Scientist: The target is a putative calpain-like cysteine peptidase from Trypanosomatidae, possibly a single domain of it: MGCGASSENSSVTYVNGRPTFVGEEVTKGFEKDNGLLFRIVNKKKKQWAYYNDTTQYEMHVLVTFNEDCDIKALGKTKLEQQENGEWVASVVVYPCETEMFIEGRVNGFKSKMDALPLSEEYRQHQAEKDK

The starting binder is a nanobody: QGQLVESGGGLVQPGGSLRLSCADAGDDIRYYTMAWYRQAPGKERELVARIHLVFRTKYADFVKGRFTISRDNAKSTLYLQMNSLKPEDTAMYYCAREMYIAPGERDVYWGQGTRVTVSA

Folding the sequences together gives this model.
């Protein structure tokens, strides 16, 4: 039992864990709706997060925002404005973890996600958590 | 779907350098995991370098710091800077666009290749 009482889109079923961020808009990350990665948006806070509901994949997320977006990076998100004015934000989401992504006004975006085998960086991440 | 076009290959002496380029006339490569592979005559195609969506890079063990993969998002161009070239680096070099269509499943779109020859 997580913070489901504050989530208006509780039709989403999680299998391996629960997100630590609550938002009313939950979107599956892969186009074919495989239910492994979830984008969670809280419209009042204007914040996005991603939740990885797998035990065997690290999720690489890249989102390109239109030039006229007014956003900042949260958490571990890398955010850079390109020469053509677009904003590129990226984050890696490890198994059963929630990563805060961005905050602000969004006016158009395109997202891409890769589900990859766990990396050496993941193993270092887990070793640091055990300290 | 565009066509990946490699350039920058050629003949170079051992110890020399080359910069390979890969462009896609019909699609924007900056939103994909991209890679360079190589294939010497009679051998299997092998990974040289990969740059992920999140800009993490991975290199084959034989690279040993000599090559650098990068991309220029403004020009939508992938590069492979090859330094300290050795005769065993002689191969056809291919640009690849990789899509992870499902967890554990990858679709690879190949370029035509550019030849690199390293000889004394």
């Amino acid at each position: 039992m997580g913070c489901g009482a504050s989530s208006e889109n509780s039709s989403v079923t999680y299998v391996n864990g629960r997100p630590t961020f609550v938002g009313e808009e939950v979107t599956k990350g892969f186009e074919k709706d495989n239910g492994l990665l979830f984008r969670i948006v809280n419209k009042k806070k204007k914040q996005w997060a991603y939740y990885n509901d797998t035990t065997q994949y690290e999720m690489h997320v890249l989102v390109t925002f239109n030039e006229d977006c007014d956003i900042k990076a949260l958490g571990k998100t890398k955010l850079e404005q390109q020469e053509n004015g677009e904003w590129v934000a990226s984050v890696v989401v490890y198994p059963c973890e929630t990563e805060m992504f961005i905050e602000g006004r969004v006016n158009g975006f395109k997202s891409k996600m890769d589900a990859l085998p766990l990396s050496e960086e993941y193993r270092q991440h887990q070793a640091e958590k055990d300290k | 779907q565009g066509q990946l076009v490699e350039s920058g290959g050629g003949l170079v002496q051992p110890g020399g350098s080359l910069r390979l380029s890969c462009a896609d006339a019909g699609d924007d490569i900056r939103y994909y995991t991209m890679a360079w592979y190589r294939q010497a005559p009679g051998k299997e195609r092998e990974l040289v370098a990969r740059i992920h969506l999140v800009f993490r890079t991975k290199y084959a063990d034989f690279v040993k710091g000599r090559f650098t993969i990068s991309r220029d998002n403004a020009k939508s161009t992938l590069y492979l800077q090859m330094n300290s070239l050795k005769p065993e680096d002689t191969a056809m070099y291919y640009c690849a666009r990789e899509m992870y269509i499902a967890p554990g499943e990858r679709d690879v779109y190949w370029g035509q290749g550019t030849r690199v020859t390293v000889s004394a």

Where do they meet?

Colleague: Mainly on the target's strands. The binder's CDR2, residues H52 to R56 in particular, lies around target H60, L62 and V92. In CDR1, Y31 rests on target L62, T64 and K112, and T33 hydrogen-bonds to target D114. CDR3 reaches target L36, Y57, D114 and L116. Numbering is sequential along each chain, without an antibody scheme. All structures, and all effects on binding, are computed rather than measured.

Scientist: Call the best design at each point the parent. Suppose I say R56->Y in the binder would impair recognition. True?

Colleague: True, recognition is predicted to be severely impaired. R56 forms a salt bridge with target E58, hydrogen-bonds to Y94 and lies against V92 and E121. The mutant has no reliable placement on the target. Tyrosine may be a poor substitute for a flexible cation beside those acidic residues.

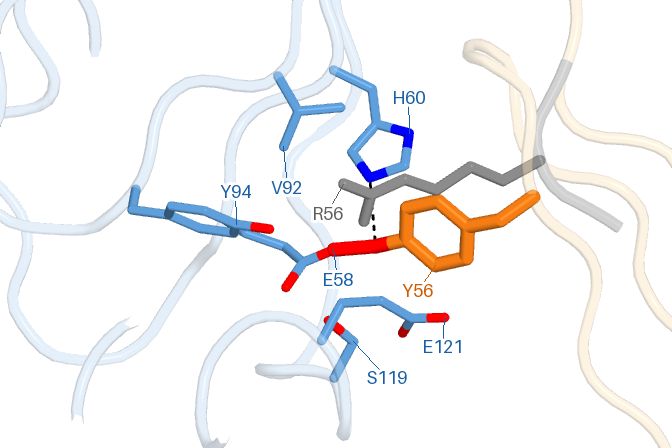
R56->Y near target E58, V92, Y94 and E121, with the old side chain gray, the new one orange and target residues blue. These views use one predicted model apiece and draw its polar contacts as dashes; some don't hold up in repeat predictions, and the text doesn't count them.

Scientist: What is the net effect of Y31->R/R56->Y?

Colleague: A large predicted loss in binding. Besides altering position 56, this removes the ring that covers target L62, T64 and K112 and hydrogen-bonds to E86. No dependable pose emerges. Since R56->Y already does that alone, the effect of R31 is unclear.

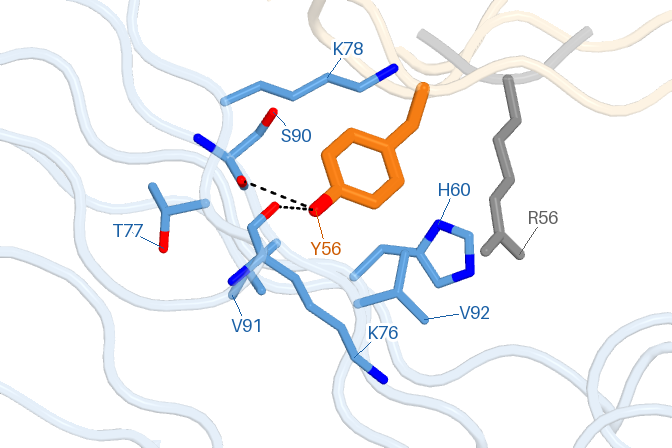
R56->Y in the double mutant, with target H60, K76, S90 and V92.

Scientist: Take the claim that R30->E/R56->S binds better than the parent. Agree or disagree?

Colleague: Disagree; it is predicted to bind far worse. R30 in CDR1 only brushes target L62 and N84. Its charge is reversed, while serine is too short to reproduce R56's contacts. The complex is too uncertain to show which replacement matters.

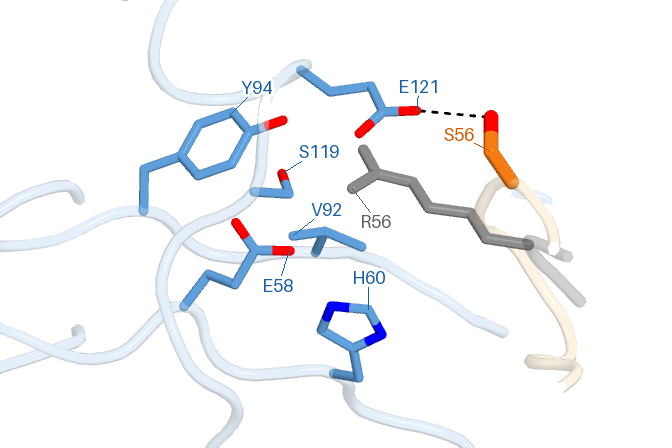
R56->S in the double mutant, with target E58, V92, Y94 and E121.

Scientist: Assess whether L53->I/R56->Y damages binding.

Colleague: It does; predicted binding suffers badly. L53 nestles against target L62, K112 and M113. Isoleucine is similarly hydrophobic but branches nearer the backbone. With R56->Y present and no trustworthy pose, we cannot tell whether that shape fits.

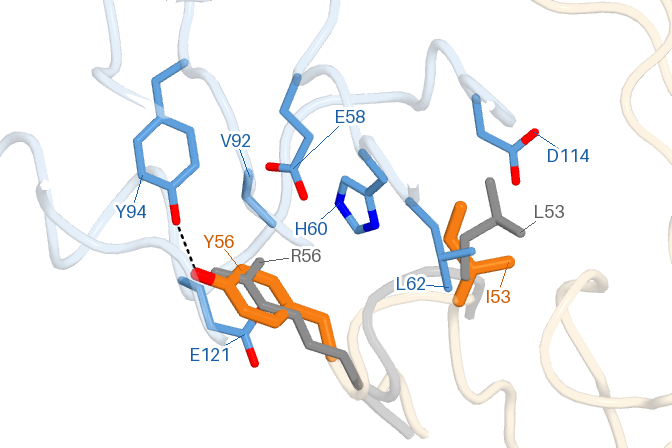
L53->I/R56->Y with target E58, H60, L62, Y94 and D114.

Scientist: How does R56->S look on its own?

Colleague: Very poor; modelled binding deteriorates sharply, and the binder finds no convincing position. So the earlier loss does not require R30->E. In this parent, a small neutral side chain apparently cannot replace arginine's reach toward target E58 and Y94.

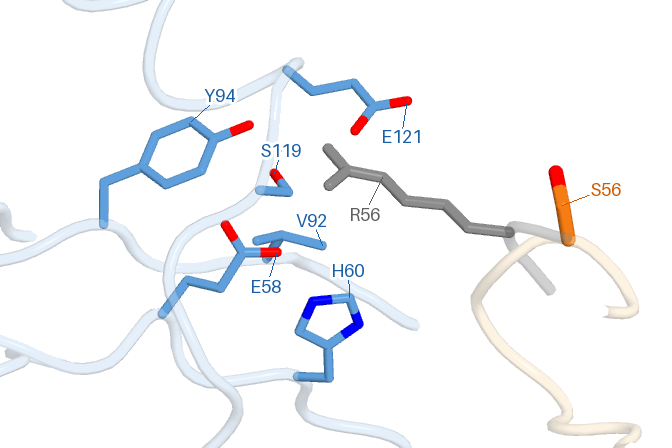
R56->S with target E58, H60, Y94 and E121.

Scientist: How would Y100->F change the interaction?

Colleague: It is expected to strengthen it, and this mutant becomes the parent. Y100 in CDR3 contacts target D114 and L116. F100 contacts target F30, L36, Y57, D114 and A115, with a backbone hydrogen bond to D114, and binder I101 now meets target K32. Shedding the hydroxyl probably lets the ring settle into more hydrophobic surroundings.

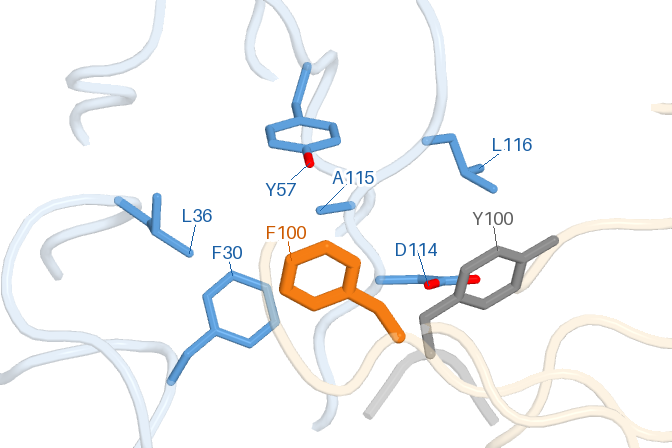
Y100->F with target F30, L36, Y57, D114, A115 and L116.

Scientist: M99->R/I101->L would impair recognition. True?

Colleague: Not true; predicted recognition improves, and both replacements carry forward. R99, like methionine, only grazes target D114. L101 trades packing against target K32 for a light touch on A115. Between them, F100 leaves target F30 but gains contact with L116 and a backbone-to-backbone hydrogen bond with A115. Better seating of CDR3 may explain the gain, though neither replacement can be credited alone.

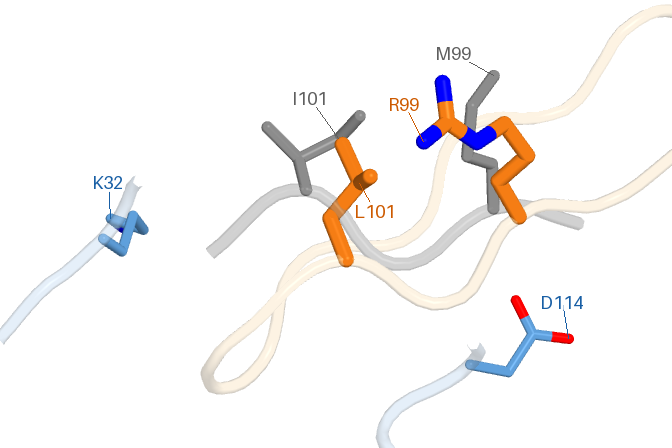
M99->R/I101->L with target K32 and D114.

Scientist: What is the net effect of giving this parent L53->I/R56->F?

Colleague: A net loss in computed binding, so the parent stays. I53 keeps target L62 and D114 and adds H60, but loses K112 and M113. F56 lies against target V92 and E121, without arginine's salt bridge to E58 or hydrogen bond to Y94. Either the altered packing or the missing polar bonds could be responsible.

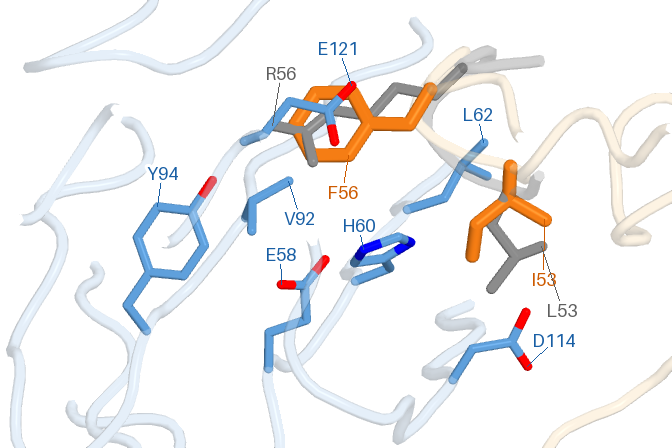
L53->I/R56->F with target E58, H60, L62, V92 and E121.

Scientist: Agree or disagree: F100->I makes a better binder than the parent.

Colleague: Disagree; it is modelled to bind far worse. I100 still touches target D114, but the hydrogen bonds to D114 and A115 and the contact with L116 disappear. Binder L53 also loses target D114. A shorter, beta-branched side chain may fail to hold the backbone where those bonds can form.

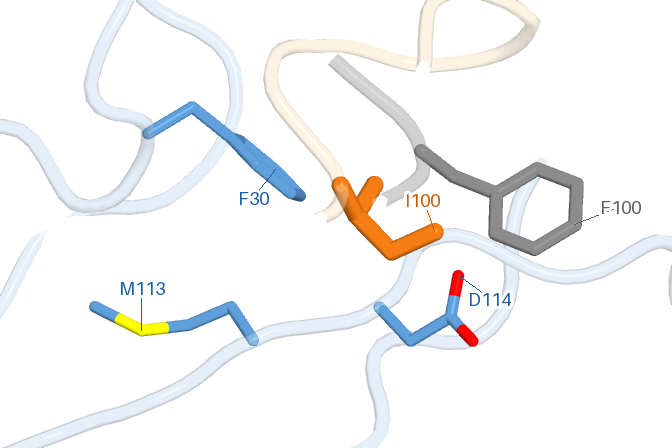
F100->I with target F30, M113 and D114, the old binder laid onto the new pose.

Scientist: Does F55->G/R56->S damage binding?

Colleague: It doesn't; predicted binding is about stable, and the parent is retained. G55 gives up phenylalanine's contact with target L62, and S56 merely skims H60, without the bonds to E58 and Y94. Elsewhere, binder R30 gains a salt bridge to target E86 and binder H52 meets target L116, while binder E105 stops packing against target K32. So arginine at 56 is not always required. Glycine might let the loop adjust, or the revised CDR3 might cushion the loss.

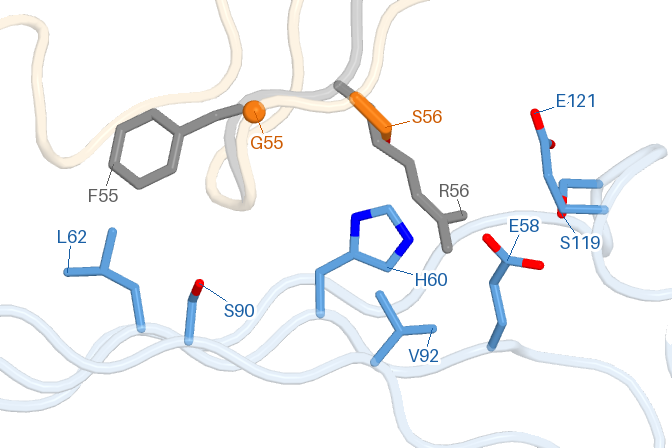
F55->G/R56->S with target E58, H60, L62 and V92.

Scientist: How would V54->S change the interaction?

Colleague: It would weaken it greatly, by prediction. V54 sits against target H60, S90 and V92, whereas serine hardly reaches H60. The pose shifts: binder Y31 loses target T64, and binder L53 loses target K112 and M113. New contacts from binder H52 and F100 do not compensate. Valine seems to be a compact hydrophobic anchor for CDR2.

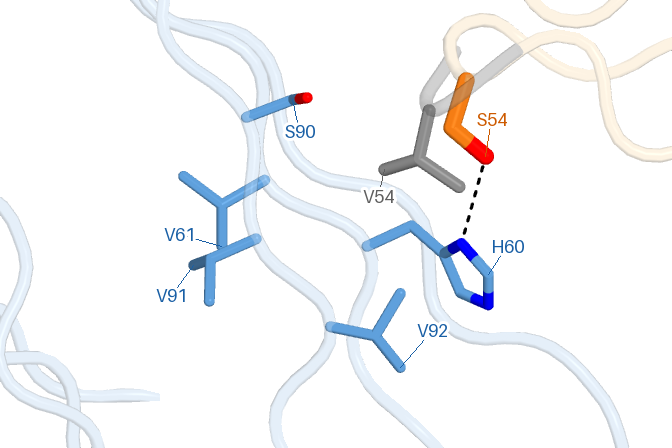
V54->S with target H60, S90 and V92.

Scientist: H52->T/E105->S would impair recognition. Is that true?

Colleague: No, recognition is predicted to improve, making this the parent. H52 simply rests on target H60; T52 also hydrogen-bonds to it and touches L116. Binder L53 and R56 close onto target H60 too, and binder R30 forms a salt bridge with target E86. In CDR3, S105 has no lasting contact, giving up the salt bridge to target K32. CDR2 also loses its salt bridge to target E58 and some packing on M113 and V92. The smaller threonine may allow a closer fit around target H60, but its effect is not separated from that of S105.

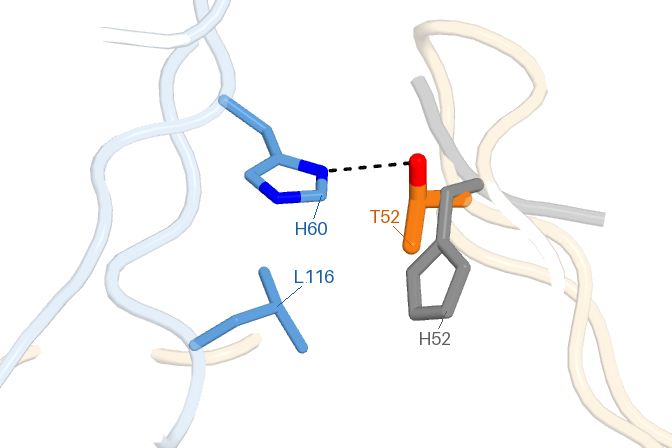
H52->T with target H60 and L116.

Scientist: What is the net effect of V54->M/P103->K?

Colleague: A large predicted loss, with no reliable pose. In the parent, V54 contacts target H60 and S90, and P103 contacts target K32. Methionine may be too long for its space, while lysine would loosen CDR3 and bring a positive charge near target K32. Either could contribute.

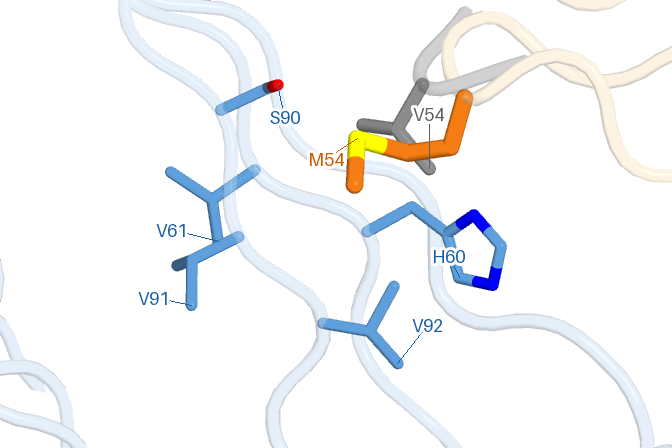
V54->M with target H60, S90 and V92.

Scientist: Would you agree that R56->G/F100->Y binds better than the parent?

Colleague: No, it is expected to bind far worse. G56 loses arginine's contacts with target H60, V92 and Y94. Y100 preserves phenylalanine's contacts. Elsewhere, binder L53 loses target K112 and binder A102 loses target Y57, though binder P103 gains target L36. The contacts point toward position 56, but tyrosine at 100 is also less favored in the earlier single comparison.

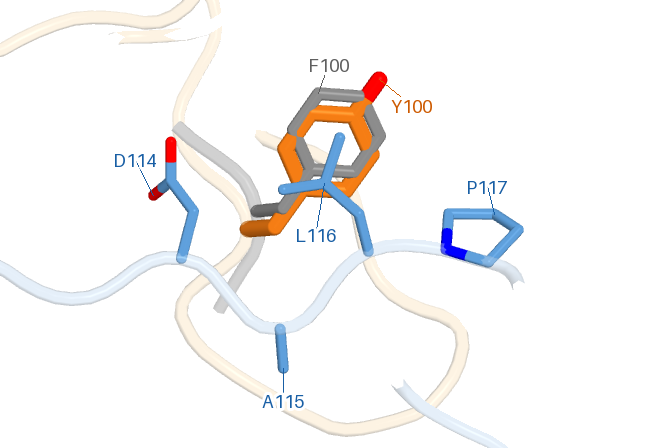
F100->Y with target D114, A115, L116 and P117.

Scientist: Assess whether R30->K/L53->Y damages binding.

Colleague: It does; computed binding suffers heavily, and the placement becomes uncertain. R30 touches target L62 and pairs with E86, while L53 fits among target H60, L62, K112 and D114. Lysine keeps the charge, so crowding by tyrosine is a plausible cause, although the pair leaves that unproven.

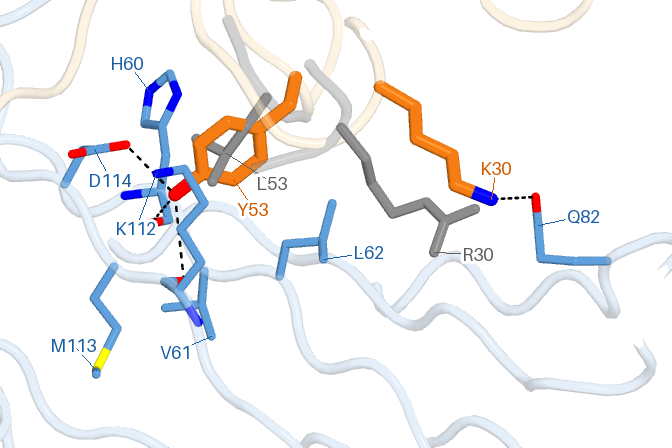
R30->K/L53->Y with target H60, L62, K112 and D114.

Scientist: How does T33->H look for binding?

Colleague: Poor; predicted binding deteriorates greatly. H33 keeps threonine's hydrogen bond to target D114 and adds packing against D114 and L116. However, binder L53 loses target K112 and D114, and binder F100 loses target L116. The larger ring seems to gain its contacts at its neighbors' expense.

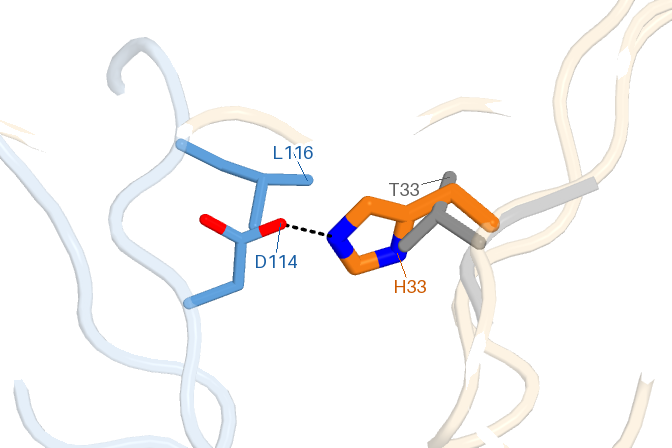
T33->H with target D114 and L116.

Scientist: Which design ranks best overall?

Colleague: The one carrying H52->T/M99->R/Y100->F/I101->L/E105->S. It is predicted to bind far better than the start, with a confidently modelled interface: QGQLVESGGGLVQPGGSLRLSCADAGDDIRYYTMAWYRQAPGKERELVARITLVFRTKYADFVKGRFTISRDNAKSTLYLQMNSLKPEDTAMYYCARERFLAPGSRDVYWGQGTRVTVSA

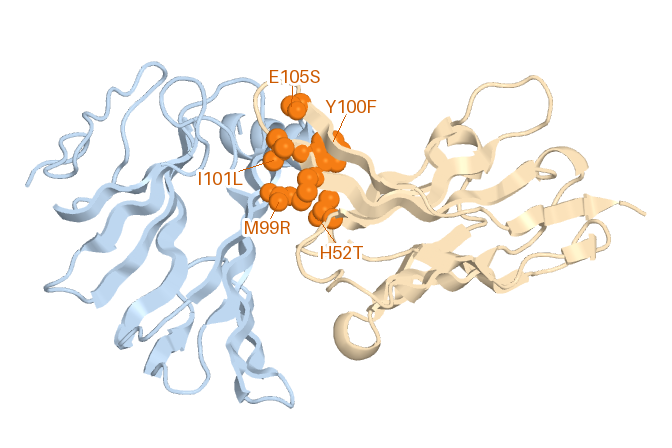
The whole final complex, with the target pale blue, the binder pale orange and side chains that differ from the start as orange spheres.

Scientist: So what does this target want from a binder?

Colleague: The predictions favor a compact CDR2 around target H60 and L62, with hydrophobic L53 and V54 and a small hydrogen-bonding T52, which is assessed only together with S105. Arginine is the preferred choice at binder position 56, reaching target H60, V92 and Y94, though its salt bridge to E58 is dispensable.

In CDR3 they favor phenylalanine at 100, lying along target D114 to P117 with its backbone hydrogen-bonded there. Beside it, R99 forms a salt bridge with target D114 in the final model, despite the nearby positive charge of K112. CDR1 supplies R30 for target E86, aromatic Y31 over target L62 and T64, and a small polar T33 for target D114.

They disfavor histidine at binder position 33, serine at 54 and isoleucine at 100. Larger residues at 53 or 54 look risky, on evidence from paired replacements only, and every mutant lacking R56 fares worse except F55->G/R56->S. Above all, they favor side chains that fit without disturbing their neighbors' packing or CDR3's backbone hydrogen bonds.